Mutations in a nanobody designed against a Chloroflexota diphosphokinase

A tryptophan in a surface loop marked the binding site on 2-amino-4-hydroxy-6-hydroxymethyldihydropteridine diphosphokinase from Chloroflexota. Beside it ran a helix bearing both hydrophobic and charged side chains. The binder was a 117-residue nanobody, numbered here sequentially rather than by an antibody scheme. All structures and changes in binding came from computer predictions, and none was measured.

Target sequence: MATIYISLGSNQGDLLYNLQRAKEVLQHRQWVVLDVCSPIYVSEPWGKINQPWFLNQVCRAQTELSPRALIRFFRAIEYDMGRRHDEEERWGPRIIDIDLLDYDGRVEKDHIVEVPHPRLHERRFVLVPLNDIAPDWRHPVLGKTAAELLAACPDTSKVHPL

Starting nanobody: DVQLVESGGGVVQPGGSLRLSCVASGYPVELLEMGWYRQAPGKEREKVAHIDLGGSTTYADSAKGRFTISRDESKNTVYLQMNSLRPEDTAAYYCRAWDVVIGVDYWGQGTLVTVSS

Predicted structure:
């Protein structure tokens, strides 16, 4: 059993449904058991009209899957949720993003796996919900807590509770 | 609408080698759990080799040390390298893909392997 943090994001289609469905599918096989999830946060497009809303959520979970198997499972969920069967739509683009932020404090990088997520510390839409559920979580490379990373984050994007 | 097409079967002498290929279409092969099965005449289909999402492989006892399953994402293909073939390896070999999200199996049509002296 490893403790992991997952980022969920959606900006196409029914955003709330996509987040809820992804959480349901993640848990179908009991390969991932969600422990706690942050509130859902919204990022509004700044200065642009008719841009899609972006919703984000961070969850802590438990898994027995290896980091590589877990990443491949996330990609399979994204692929499947983006597929459509009706005649008037092509295979749709990815409607859900599922990212691995941390895997039991490990530091690993290969062509499939990179943990901790290489950009989590630069992204307010990750750090805000992460701070909500785990302000004391410590980045295994940078040595800083989620709260400290959020305070120092160069990203000025607006992120609000839904 | 995942489709699997096996190839590489044929007739080979005992001790020989063959490489079976399974080309997948309609789904990225690295996002499926993949396996090879075989069925000899009058026998039940049996698992030969399996590769999971993480790339970990498992083999039937009869195949260990002789067969190797592998995945080539660039060609959307899964292979079974079969070495030191024996007459009892004679069977139709089937590629299996399992969609981990919806729990559906996909099967190829099979490729025949005959090992005879």

Each mutant was made from, and compared with, the best design up to that point, called the parent sequence.

Mutant 1. Val100Trp was predicted to impair binding severely. In the parent sequence, this CDR3 valine lay against the target's Trp31 and Phe73, and its backbone hydrogen-bonded to target Arg29. The mutant could not be placed reliably on the target, perhaps because an indole was too bulky for the space beside those two rings.

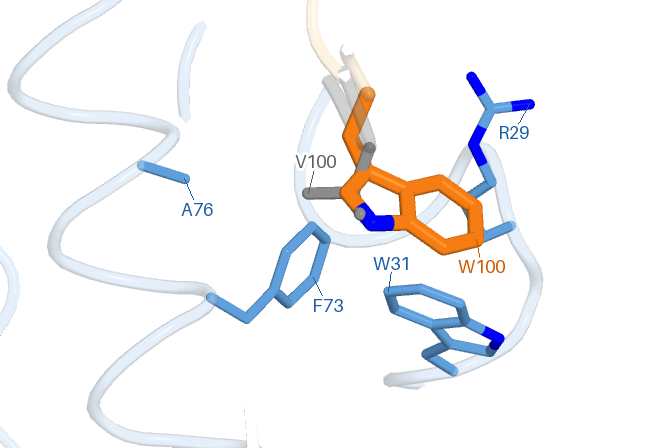
Val100Trp laid onto the earlier design's pose near target Arg29, Trp31, Phe73 and Ala76, with the old side chain gray, the new one orange and target residues blue. Here and below, any dashes link polar atoms that lie close in one sampled model; the discussion ignores those that don't recur across predictions.

Mutant 2. Glu33Ile, in CDR1, ranked worse. Glutamate and isoleucine both only grazed the target's Trp31, so the hydrophobic side chain gained no real packing. The contacts did not explain the decline.

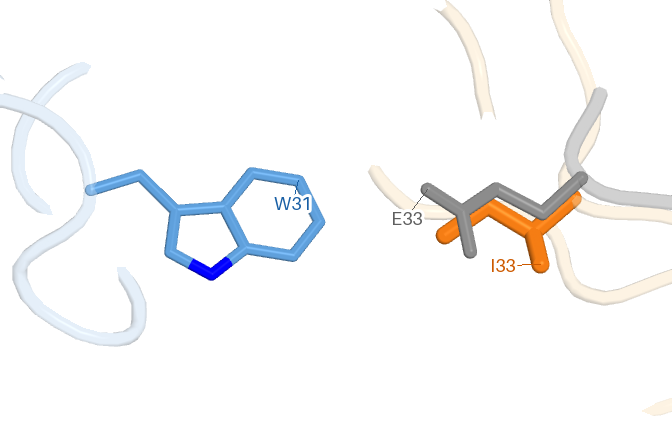
Glu33Ile beside target Trp31.

Mutant 3. Gly54Trp with Trp98Ile came out far behind in the prediction. Gly54 in CDR2 had skimmed target Ser66, Arg68 and Ala69, while Trp98 in CDR3 had rested on target Arg29 and Trp31. No dependable complex emerged. Crowding at position 54 or lost packing at 98 could have been responsible, but the two were not separated.

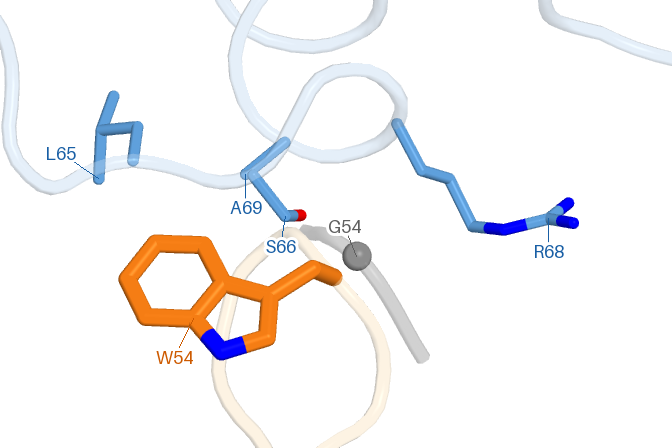
Gly54Trp near target Leu65, Ser66, Arg68 and Ala69.

Mutant 4. With Leu31Asn, predicted binding was sharply reduced. The CDR1 leucine had nestled among Arg72, Arg75, Ala76 and Tyr79 on the target helix, whereas the asparagine mutant had no well-defined placement. A small polar amide was probably a poor match for a patch formed by a methyl group, a ring and two arginine stems.

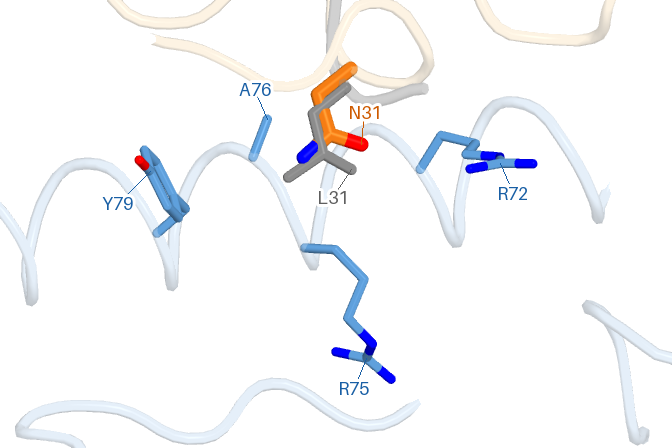
Leu31Asn among target Arg72, Arg75, Ala76 and Tyr79.

Mutant 5. Asp99Glu, in CDR3, was predicted to bind more tightly. Both acids sat close to the like charge of target Asp80, so the contacts offered no clear reason, although the longer side chain may have had more freedom to ease the repulsion. Glu99 entered the parent sequence.

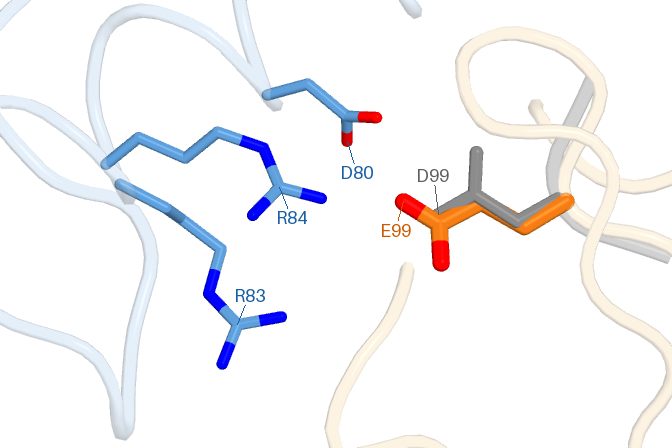
Asp99Glu near target Asp80, Arg83 and Arg84.

Mutant 6. Glu33Ile together with Trp98Asp improved predicted binding. Binder position 98 exchanged its packing on target Arg29 and Trp31 for a salt bridge to Arg29, and Ile33 now packed on Trp31, which Glu33 had only brushed. Since Glu33Ile alone had ranked worse in an earlier background, the isoleucine may have needed the room left by the departing tryptophan. Trp98Asp was not tested alone, so the gain belonged to the pair, and both were carried forward.

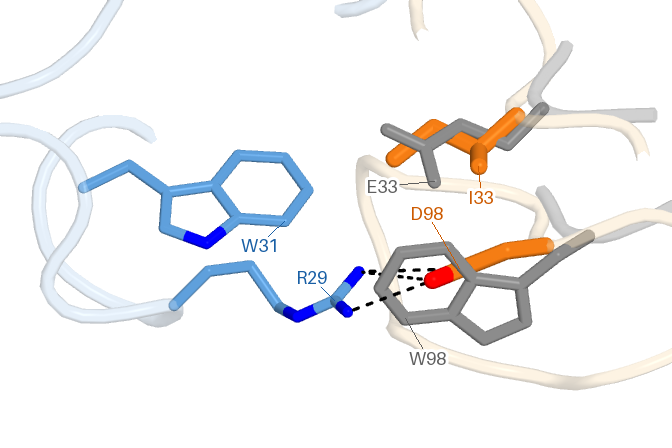
Trp98Asp and Glu33Ile beside target Arg29 and Trp31.

Mutant 7. Leu31Tyr with Leu53Tyr ranked far worse. The two binder leucines had covered neighbouring parts of the target helix, with Leu53 of CDR2 lying on Ala69, Arg72 and Phe73. With tyrosines, the binding position became uncertain. Rigid rings may have fitted poorly over the alanines, though neither mutation could be blamed individually.

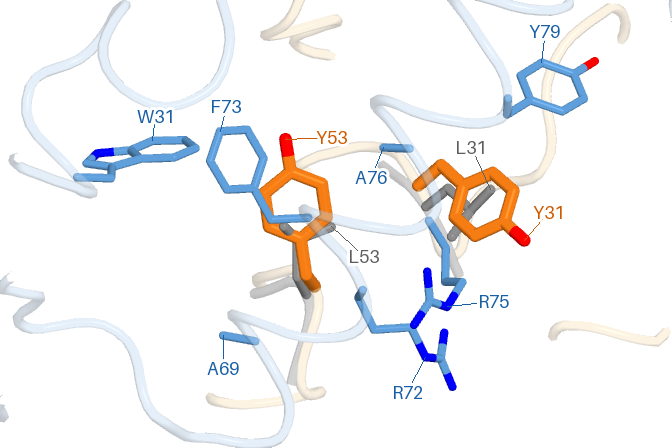
Leu31Tyr and Leu53Tyr against target Ala69, Arg72, Phe73, Arg75, Ala76 and Tyr79.

Mutant 8. Glu30Phe, in CDR1, was predicted to bind more weakly. Phenylalanine still leaned on target Arg72, but the backbone hydrogen bond from position 30 to that arginine disappeared, as did the salt bridge from the binder's framework Glu73. Binder Leu53 gained a backbone hydrogen bond to Arg72, which apparently did not make up for the less acidic surroundings.

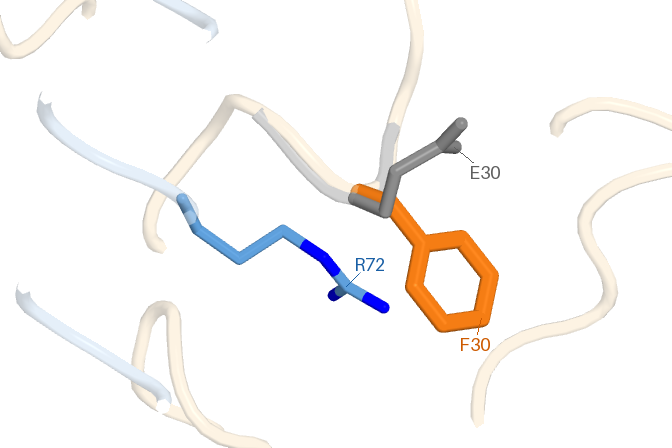
Glu30Phe next to target Arg72.

Mutant 9. Gly54Gln fell far behind in the prediction. Where glycine had scarcely reached the target, glutamine hydrogen-bonded to Ser66 and packed on Arg68 and Ala69, and binder Gly26 and Leu53 gained backbone hydrogen bonds. However, binder Glu30 lost its packing on target Arg72, and binder Leu31 came off target Tyr79. Accommodating a side chain here seemed to shift CDR1 away from more valuable contacts.

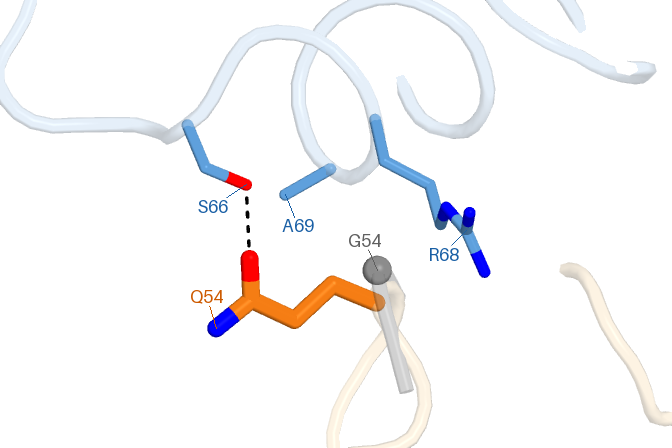
Gly54Gln near target Ser66, Arg68 and Ala69.

Mutant 10. Val100Asp was predicted to impair binding greatly. Aspartate kept the backbone hydrogen bond to target Arg29 and the contact with Trp31, and added a salt bridge to Arg29, but it lost Phe73. Despite some new contacts elsewhere, binder Asp98 lost its own bridge to Arg29 and binder Glu30 its packing on Arg72. The new acid probably competed with Asp98 while occupying a spot better suited to a small hydrophobic group.

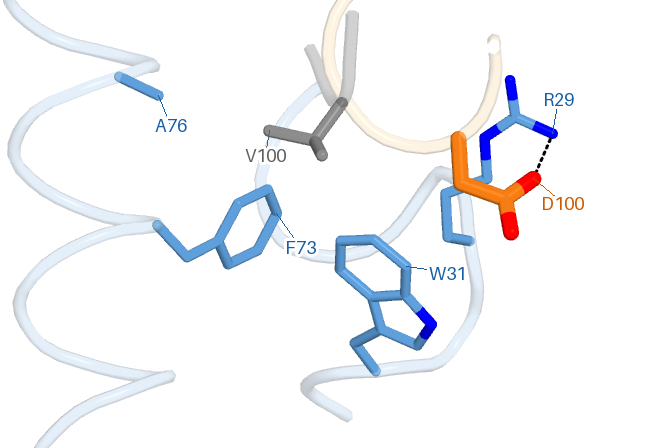
Val100Asp among target Arg29, Trp31, Phe73 and Ala76.

Mutant 11. Leu31Thr with Ile102Leu reduced predicted binding. Threonine held on to target Arg75 and Ala76 but no longer reached Arg72 or Tyr79. In CDR3, Leu102 made a backbone hydrogen bond to target His28, which isoleucine had only skirted. The shrunken contact on the helix was a plausible cause, although the pairing left this unproven.

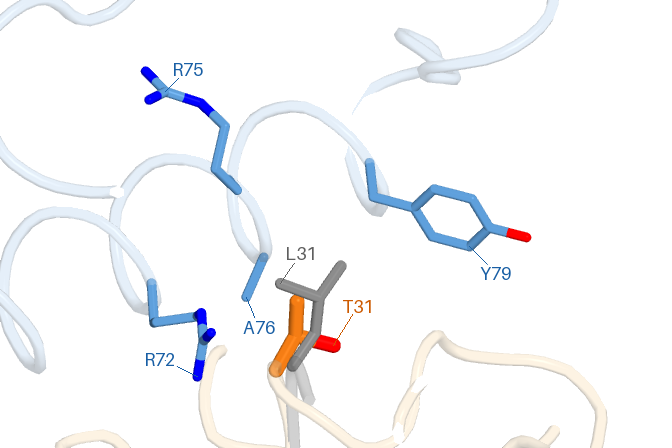
Leu31Thr among target Arg72, Arg75, Ala76 and Tyr79.

Mutant 12. Leu31Glu ranked much worse. The leucine's four-residue patch gave way to a complex that could not be modelled with confidence. Although target Arg72 and Arg75 might have attracted an acid, the result suggested, as asparagine had, that this position relied on hydrophobic packing.

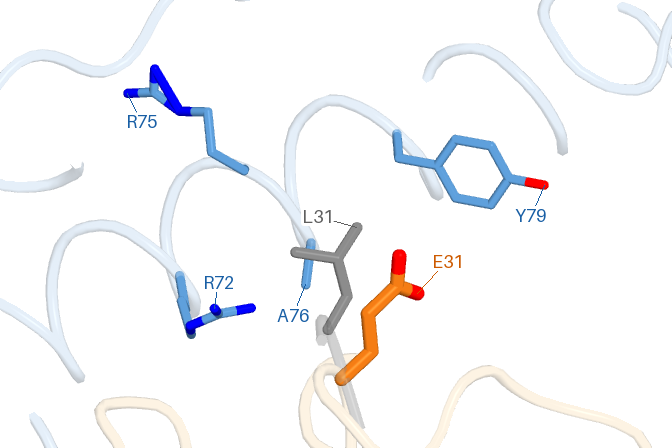
Leu31Glu facing target Arg72, Arg75, Ala76 and Tyr79.

Mutant 13. Asp98Gln left predicted binding essentially unchanged. The salt bridge to target Arg29 became a hydrogen bond, implying that a neutral polar partner served about as well as a charged one. The parent sequence kept Asp98.

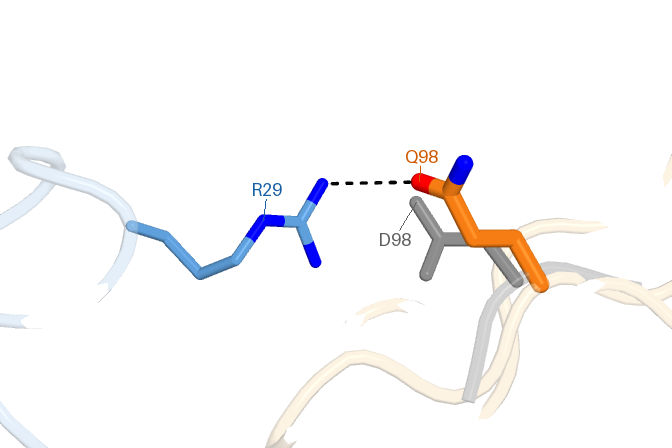
Asp98Gln beside target Arg29.

Mutant 14. Gly26Ser, in CDR1, came out about level in the prediction. Glycine had lain just within reach of target Tyr79 and Arg83, and serine was similarly marginal to Tyr79 and Arg90. This edge of the interface appeared to tolerate a small side chain, but Gly26 stayed.

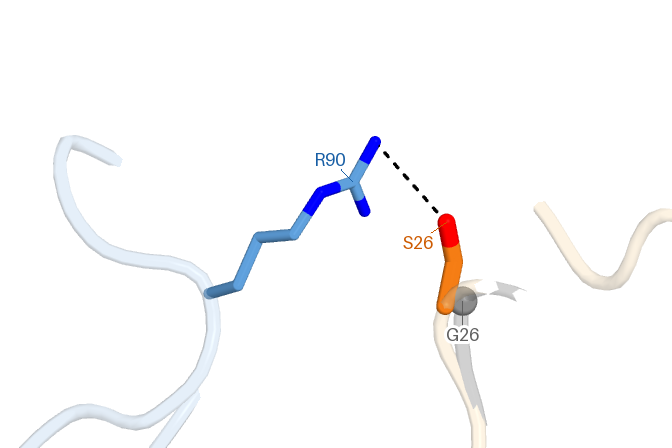
Gly26Ser near target Arg90.

Mutant 15. Tyr27Ile with Glu30Pro was predicted to bind far more weakly. The new CDR1 residues still touched target Tyr79 and Arg72, respectively. However, position 30 lost its backbone hydrogen bond to Arg72, and binder Leu31 slipped off that arginine too. Proline may have distorted the loop, but the loss of the aromatic ring could also have mattered.

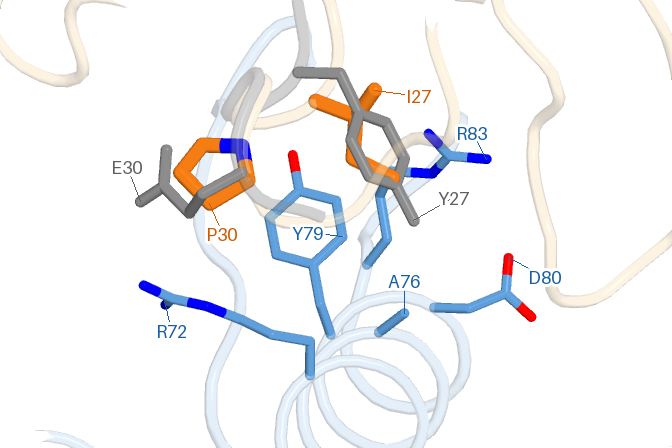
Tyr27Ile and Glu30Pro near target Arg72, Ala76, Tyr79, Asp80 and Arg83.

Mutant 16. Glu99Arg came out ahead in the prediction. The glutamate had faced target Asp80 with a like charge, whereas arginine formed a salt bridge to it. Turning repulsion into attraction was the likely reason, and Arg99 joined the parent sequence.

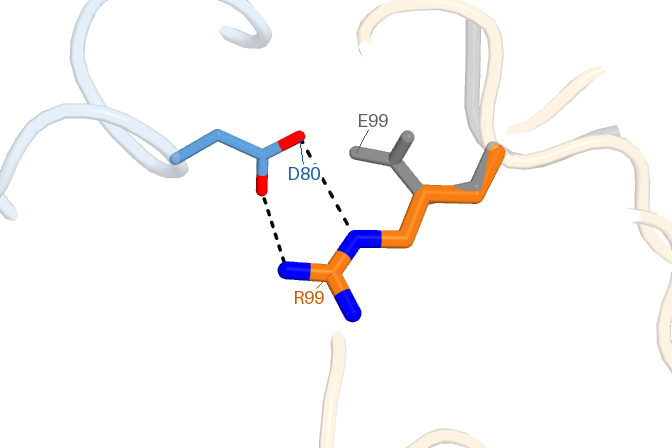
Glu99Arg beside target Asp80.

Mutant 17. Glu30Asp ranked about the same. Aspartate preserved the packing on target Arg72 and added a salt bridge, without any evident predicted benefit. Either acid seemed adequate, and Glu30 was retained.

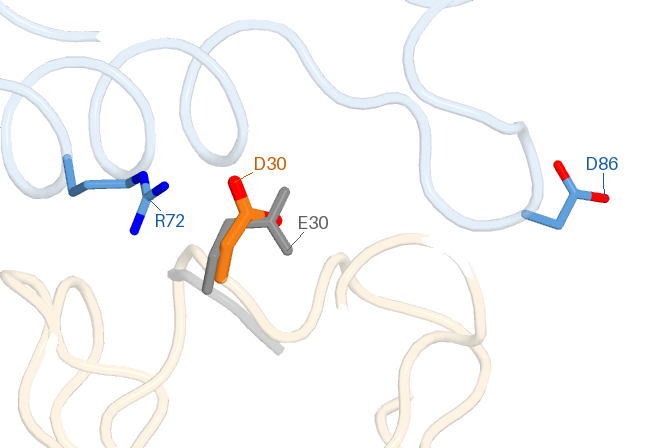
Glu30Asp near target Arg72 and Asp86.

The best design overall was mutant 16, which differed from the start by Glu33Ile, Trp98Asp and Asp99Arg. It ranked far better than the starting nanobody, and its interface was predicted with confidence.

Final nanobody: DVQLVESGGGVVQPGGSLRLSCVASGYPVELLIMGWYRQAPGKEREKVAHIDLGGSTTYADSAKGRFTISRDESKNTVYLQMNSLRPEDTAAYYCRADRVVIGVDYWGQGTLVTVSS

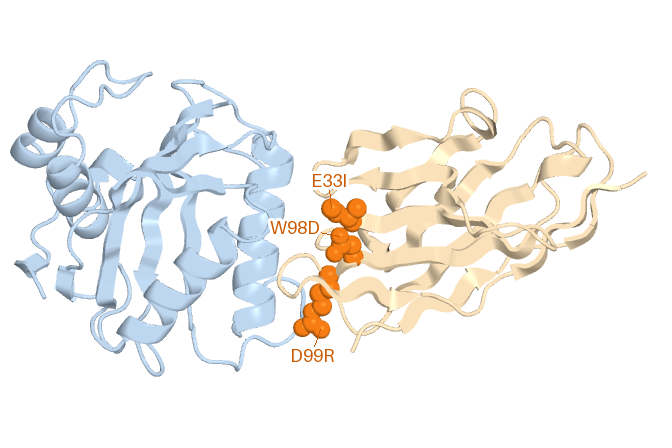
The whole final complex, with the target pale blue, the binder pale orange and side chains that differ from the start shown as orange spheres.

The predictions favored a binder with compact hydrophobic side chains at the centre of the site. Binder Leu31 covered the helix around target Ala76, and Val100 met target Trp31 and Phe73, with Ile33 also on Trp31. Binder Leu53 on target Ala69 and Phe73, and Val101 on target Val25, Ala76 and Ile77, extended this surface, while binder Tyr27 and Pro28 lay on target Tyr79. The separate contributions of those last four binder residues were not tested.

Around that core, the predictions favored complementary polar groups: arginine at binder position 99 for target Asp80, aspartate or glutamine at 98 for target Arg29, and an acid at 30, alongside framework Glu73, for target Arg72. They disfavored polar residues at binder position 31, bulk or charge at 100, an aromatic ring at 30, and large side chains in place of Gly54. New hydrogen bonds and salt bridges did not pay off in the predictions when they came at the cost of the central packing.